The surface this binder covers combines a helical patch, an exposed strand edge and neighbouring loops on a Peptidase M15A C-terminal domain-containing protein from a Bacteroidales bacterium. The 64-residue minibinder meets it with two helices, a strand and loops of its own.

Target: MMEEYFDIKEVVCPHVYDRFGESAWRLFDPRIKEVMTWLRKKINRRIIINSSSLGLTQRGFRCNLCSLVKDKTYMGKLYVSPHMLAAGFDFDVAGMNAEEVRQWLEQNKEEIPFPIRLEQVVDWVHLDVLSGSKEKIIYFPQT

Starting binder: MEKMTKEEVLSFAIVYIARYTAKRLGFKSEKDEKGNIIFSGFTEKQLDEAVKLAKKLLFERLNQ

All structures and binding outcomes here are computed, not measured. Each candidate adds mutations to the reference, the best binder so far, and is compared with it.

Are p.Leu10His and p.Arg61Trp expected to enhance or reduce affinity? Leu10, in the binder's first helix, has a backbone hydrogen bond with target Asn64; Arg61, in the second, bonds to target Arg26's backbone.

Prediction: Expected to reduce it greatly. Trp61 rests against target Arg26 and Leu27, but His10 finds no steady partner. Binder Arg19 also loses its salt bridge to target Asp29, suggesting a wider disturbance.

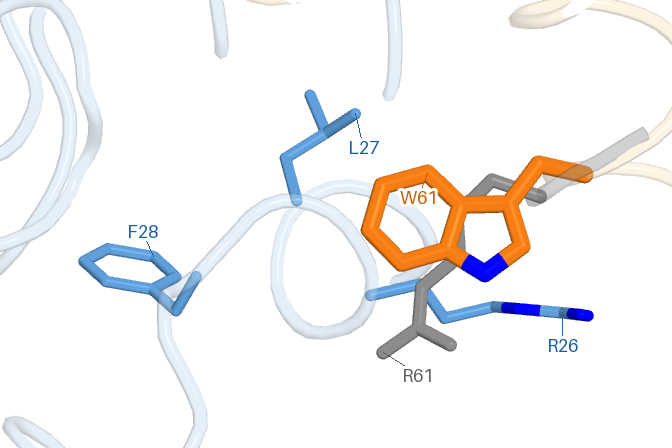
p.Arg61Trp beside target Arg26, Leu27 and Phe28, with the old side chain gray, the new orange and the target blue. Only one of the repeated predictions is pictured each time, with dashes for its possible hydrogen bonds; some don't hold up in repeat predictions, and the text doesn't count them.

Do p.Ala18Gly and p.Gly35Ala improve predicted binding? Helical Ala18 touches target Val80, while Gly35, on the binder's second strand, grazes target Arg117.

Prediction: No, they make it far worse, and the binder cannot be placed reliably. Glycine may loosen the helix, or alanine may strain the strand.

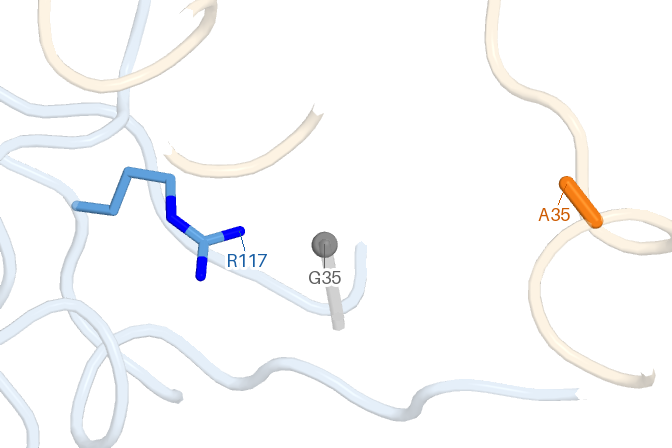
p.Gly35Ala near target Arg117, overlaid on the reference pose.

Is the p.Phe39Leu, p.Phe42Tyr candidate modelled as stronger or weaker? Phe39 pairs backbones with target Leu78 and touches Val80; loop residue Phe42 covers target Gly76, Lys77 and Leu78.

Prediction: Stronger, and both mutations are kept. Leu39 preserves the strand pairing, while Tyr42 adds a hydrogen bond to target Lys77's backbone. That bond may help, though neither mutation is tested alone.

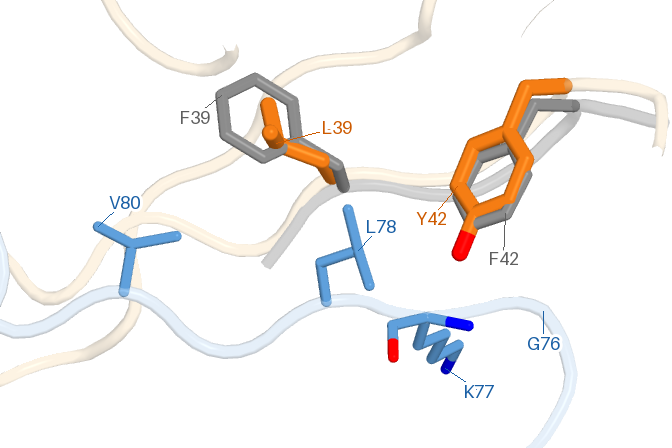
p.Phe39Leu and p.Phe42Tyr with target Gly76, Lys77, Leu78 and Val80.

How might p.Ser11Ala, p.Lys31Arg and p.Lys34Tyr affect binding? Ser11 skims the target's Asn64 loop, and Lys31 has no steady partner. Loop residue Lys34 meets target Arg117 and Phe140 and forms a salt bridge with Glu119.

Prediction: Negligibly, most likely, so the reference stays. Ala11 bonds to target Asn64's backbone as binder Leu10 lets go, and Tyr34 trades the salt bridge for packing along target Phe140 to Thr143. These exchanges may cancel.

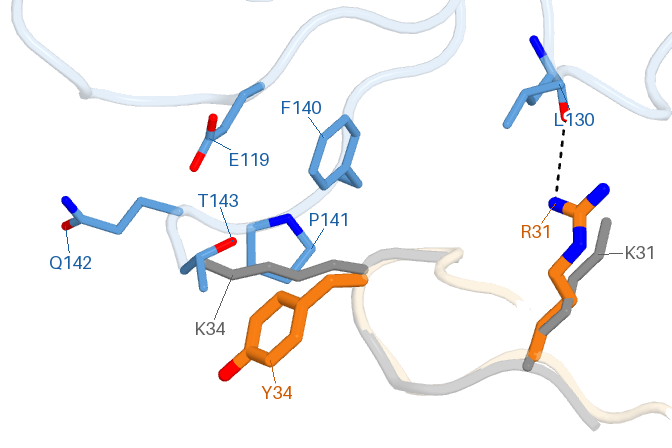
p.Lys34Tyr and p.Lys31Arg with target Glu119, Leu130 and Phe140 to Thr143.

Should we expect p.Tyr16Phe and p.Lys31Arg to raise or lower affinity? Helical Tyr16 brushes target Leu27, while Lys31, on the first strand, lacks lasting contact.

Prediction: Neither, and they are not kept. Phe16 settles against target Leu27, but binder Arg61 loses its hydrogen bonds to the target, perhaps offsetting the closer packing.

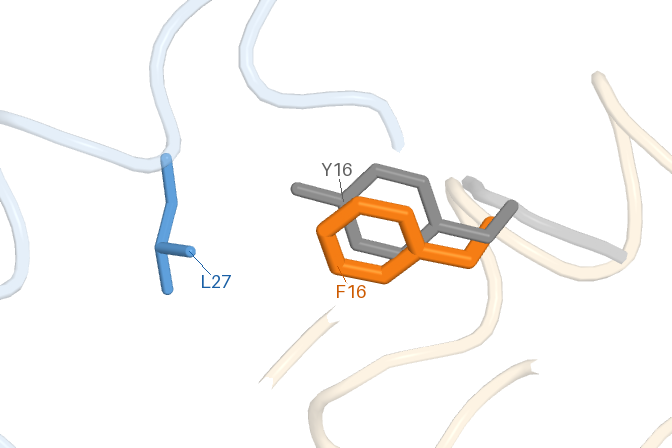
p.Tyr16Phe beside target Leu27.

Are p.Gly35Asp, p.Tyr42Trp and p.Leu62Tyr predicted to make the binder stick better? Gly35 lies near target Arg117, Tyr42 bonds to target Lys77, and second-helix Leu62 leans on target Phe20 and Leu27.

Prediction: No, much worse, despite a salt bridge from Asp35 to target Arg117. Trp42 lacks the hydrogen bond and Tyr62 leaves target Leu27, so the larger rings may fit poorly.

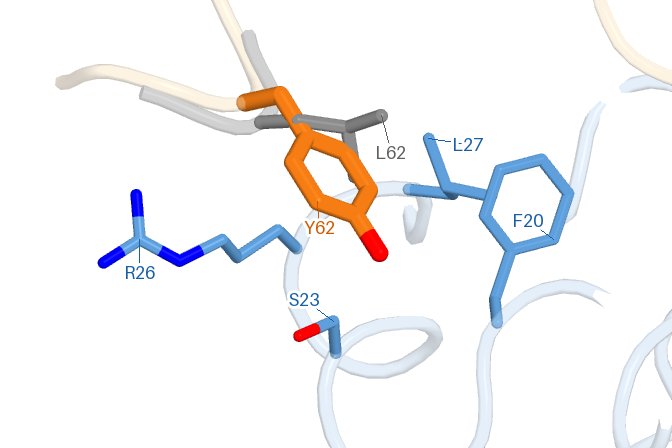
p.Leu62Tyr among target Phe20, Ser23, Arg26 and Leu27.

Do p.Phe12Trp and p.Leu47Val give a stronger or weaker predicted binder? First-helix Phe12 nestles among target His15, Val16, Arg19, Phe20 and Cys63; Leu47 only grazes target Leu78.

Prediction: A far weaker one. Trp12 loses target His15 and Arg19, and Val47 has no stable contact. The pocket may not suit tryptophan's bulkier ring.

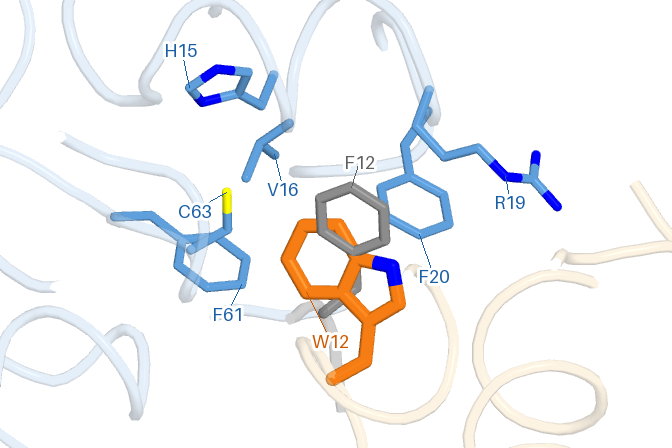
p.Phe12Trp with target His15, Val16, Arg19, Phe20, Phe61 and Cys63.

What impact should p.Ser11Ala, p.Val15Leu and p.Lys34Tyr have on modelled binding? Ser11 lies by target Asn64, helical Val15 touches target Leu85, and Lys34 pairs with target Glu119.

Prediction: Positive, most likely, and all three enter the reference. Ala11 and Tyr34 behave much as before, while Leu15 still meets target Leu85. The earlier neutral candidate had p.Lys31Arg in place of p.Val15Leu, so leucine may fill this hydrophobic spot better, although that comparison changes two positions.

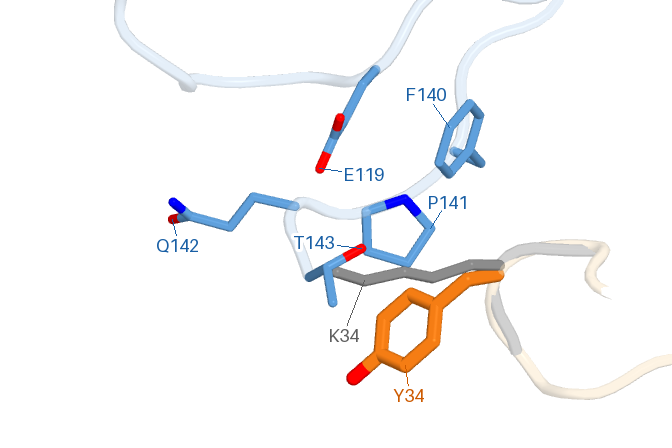
p.Lys34Tyr with target Glu119 and Phe140 to Thr143.

Are p.Phe12Val and p.Tyr42Ser expected to enhance or reduce affinity? Phe12 occupies the pocket by target Phe20, and Tyr42 covers target Gly76 and Leu78.

Prediction: Expected to reduce it sharply. No dependable binding arrangement emerges, plausibly because removing both rings strips away too much packing surface.

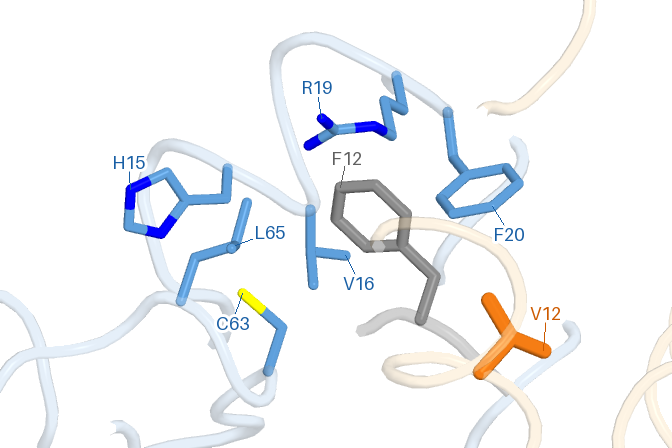
p.Phe12Val with target His15, Val16, Arg19, Phe20, Cys63 and Leu65.

Do p.Lys31Tyr and p.Leu62Gln tighten computed binding? Lys31 now brushes target Leu130, while Leu62 contacts target Phe20, Ser23, Arg26 and Leu27.

Prediction: No, they weaken it greatly. Tyr31 has no steady partner, and Gln62 bonds to target Ser23 but loses Arg26 and Leu27. A polar amide probably suits this oily patch poorly.

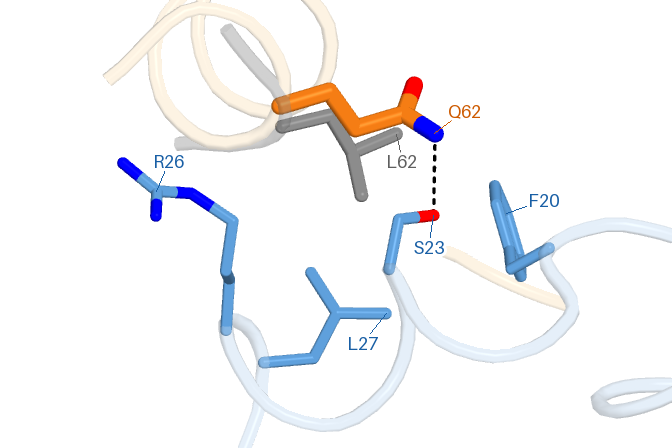
p.Leu62Gln among target Phe20, Ser23, Arg26 and Leu27.

Is the p.Leu39Val, p.Gly41Met candidate predicted to be stronger or weaker? Leu39 pairs with target Leu78, and loop residue Gly41 just reaches target Gly76.

Prediction: Much weaker, with no trustworthy placement. The loop may need glycine's flexibility, or valine may pack badly, but there are no contacts to judge by.

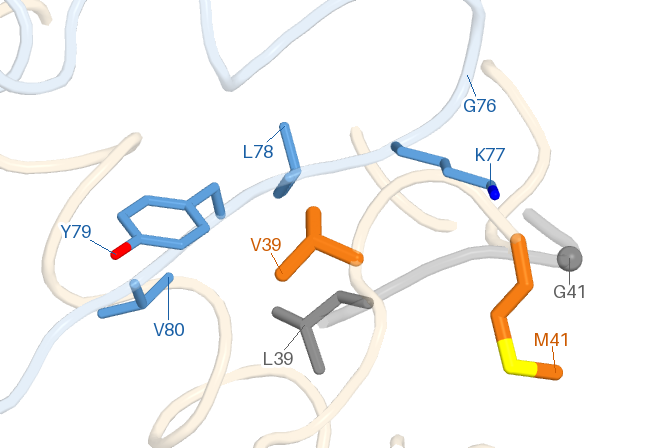
p.Leu39Val and p.Gly41Met along target Gly76 to Val80, overlaid on the reference pose.

What is the expected effect of p.Phe12Trp, p.Gly35Ala and p.Ile37Lys? Phe12 sits in its pocket, Gly35 skims target Arg117, and Ile37 pairs backbones with target Val80.

Prediction: Strongly negative, most likely, leaving the binder's position uncertain. The first two mutations appeared in earlier poor candidates, so the new charge on the strand cannot be singled out.

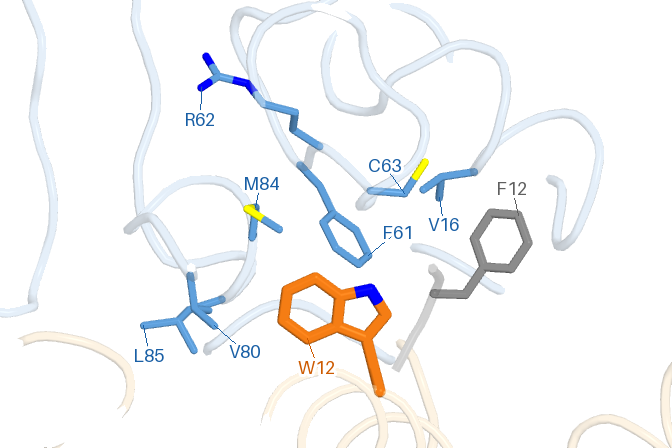
p.Phe12Trp overlaid on the reference pose, near target Val16, Phe61, Cys63, Val80, Met84 and Leu85.

Should p.Arg19Tyr, p.Lys31Pro and p.Glu33Lys raise or lower predicted affinity? Binder Arg19 forms a salt bridge with target Asp29 and touches Leu85; Lys31 and Glu33 brush target Leu130 and Pro141, respectively.

Prediction: Lower it considerably. Tyr19 keeps target Leu85 but loses the salt bridge, and both light contacts disappear. Losing the charge pair may matter, and proline may distort the first strand.

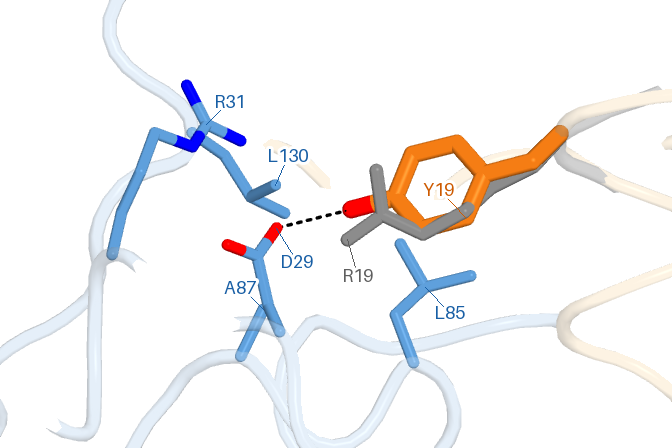
p.Arg19Tyr with target Asp29, Arg31, Leu85, Ala87 and Leu130.

Do p.Met4Phe, p.Phe27Leu and p.Tyr42Phe improve modelled binding? All lie in loops: Met4 grazes target Arg19, Phe27 grazes target Leu78, and Tyr42 bonds to target Lys77's backbone.

Prediction: No, they worsen it. Phe4 gains packing against target Arg19, but Leu27 of the binder makes no steady contact. Phe42 still packs yet lacks the bonding hydroxyl, which may explain part of the decline.

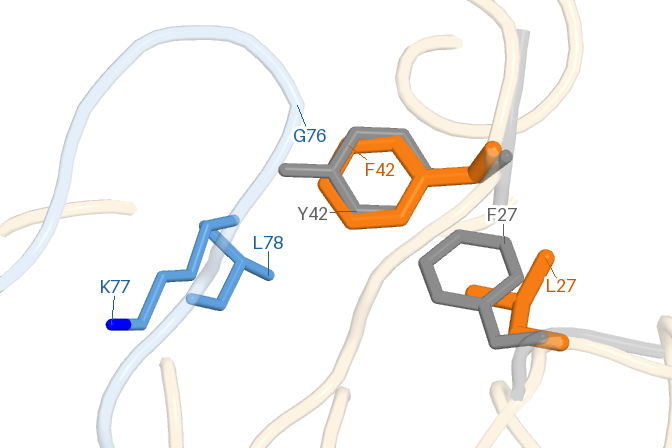
p.Tyr42Phe and p.Phe27Leu beside target Gly76, Lys77 and Leu78.

Would we expect a stronger or weaker binder from p.Phe12Ser and p.Glu33Asp? Phe12 fills its pocket, while Glu33 lightly touches target Pro141.

Prediction: A far weaker one. Asp33 keeps the light contact, but Ser12 retains only target Phe20, and binder Ala11 loses its bond to target Asn64. An underfilled pocket is the likelier cause.

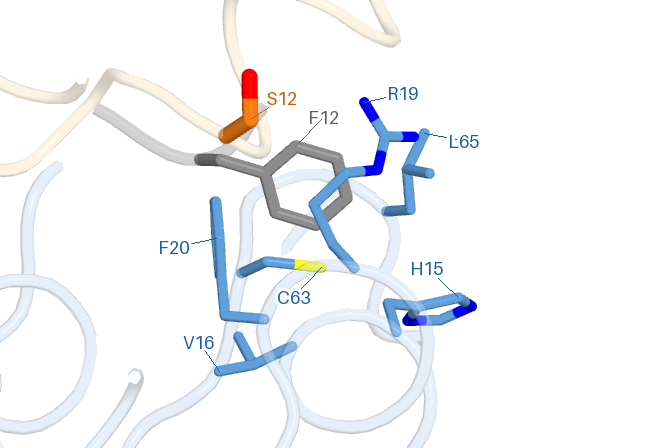
p.Phe12Ser with target His15, Val16, Arg19, Phe20, Cys63 and Leu65.

How might p.Leu25Tyr and p.Leu58Phe affect computed binding? First-helix Leu25 has no lasting target contact; second-helix Leu58 rests on target Phe20 and Leu27.

Prediction: Positively, most likely, and both are kept. Phe58 has the same partners and may cover them more fully. Tyr25 stays off the interface but could act through the fold. Elsewhere, binder Lys3 and Glu8 engage target Arg19.

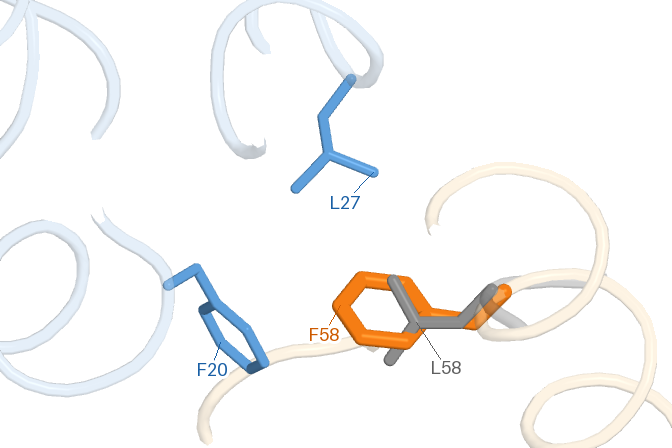
p.Leu58Phe against target Phe20 and Leu27.

Are p.Phe12Trp, p.Glu33Leu and p.Gln64Asn expected to enhance or reduce affinity? Phe12's pocket now includes target Leu65, Glu33 skims target Pro141, and terminal Gln64 has a backbone hydrogen bond with target Arg26.

Prediction: Expected to reduce it greatly, with no reliable bound structure. Every candidate carrying Trp12 fares badly, suggesting a poor fit, though other mutations always accompany it.

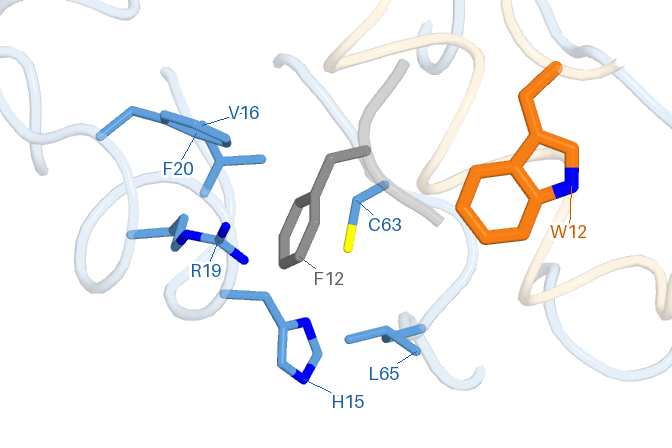
p.Phe12Trp overlaid on the reference pose, with target His15, Val16, Arg19, Phe20, Cys63 and Leu65.

The best design carries p.Ser11Ala, p.Val15Leu, p.Leu25Tyr, p.Lys34Tyr, p.Phe39Leu, p.Phe42Tyr and p.Leu58Phe. It is predicted to bind far better than the start, with a confidently modelled interface.

Final binder: MEKMTKEEVLAFAILYIARYTAKRYGFKSEKDEYGNIILSGYTEKQLDEAVKLAKKLFFERLNQ

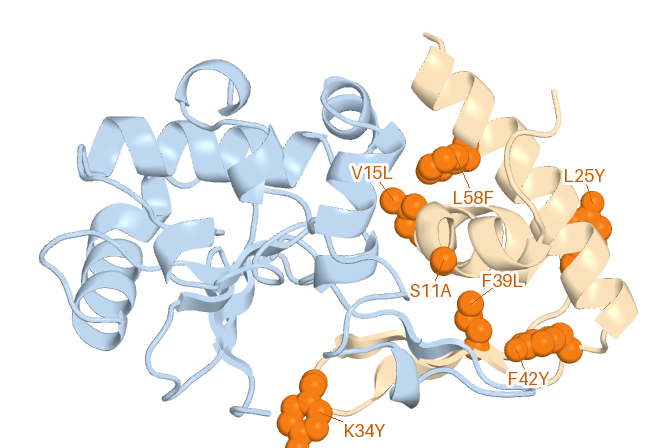
The final complex, with the target pale blue, the binder pale orange and mutated side chains as orange spheres.

For this target, the predictions favor closely fitted hydrophobic side chains, supported by well-placed polar groups. On the binder's first helix, that means phenylalanine at 12 for the pocket around target Val16 and Phe20, alanine at 11 by target Asn64, leucine at 15 against target Leu85, and arginine at 19 opposite target Asp29. On the second helix, they favor Phe58 and Leu62 over target Phe20 and Leu27.

They also favor keeping binder Ile37 and Leu39 paired with the target strand, followed by Tyr42, which offers both a ring and a hydrogen bond. Because mutations always come in groups, the cautions are inferences: avoid resizing binder Phe12, replacing Tyr42, putting polar groups at 62, or giving side chains to Gly35 and Gly41.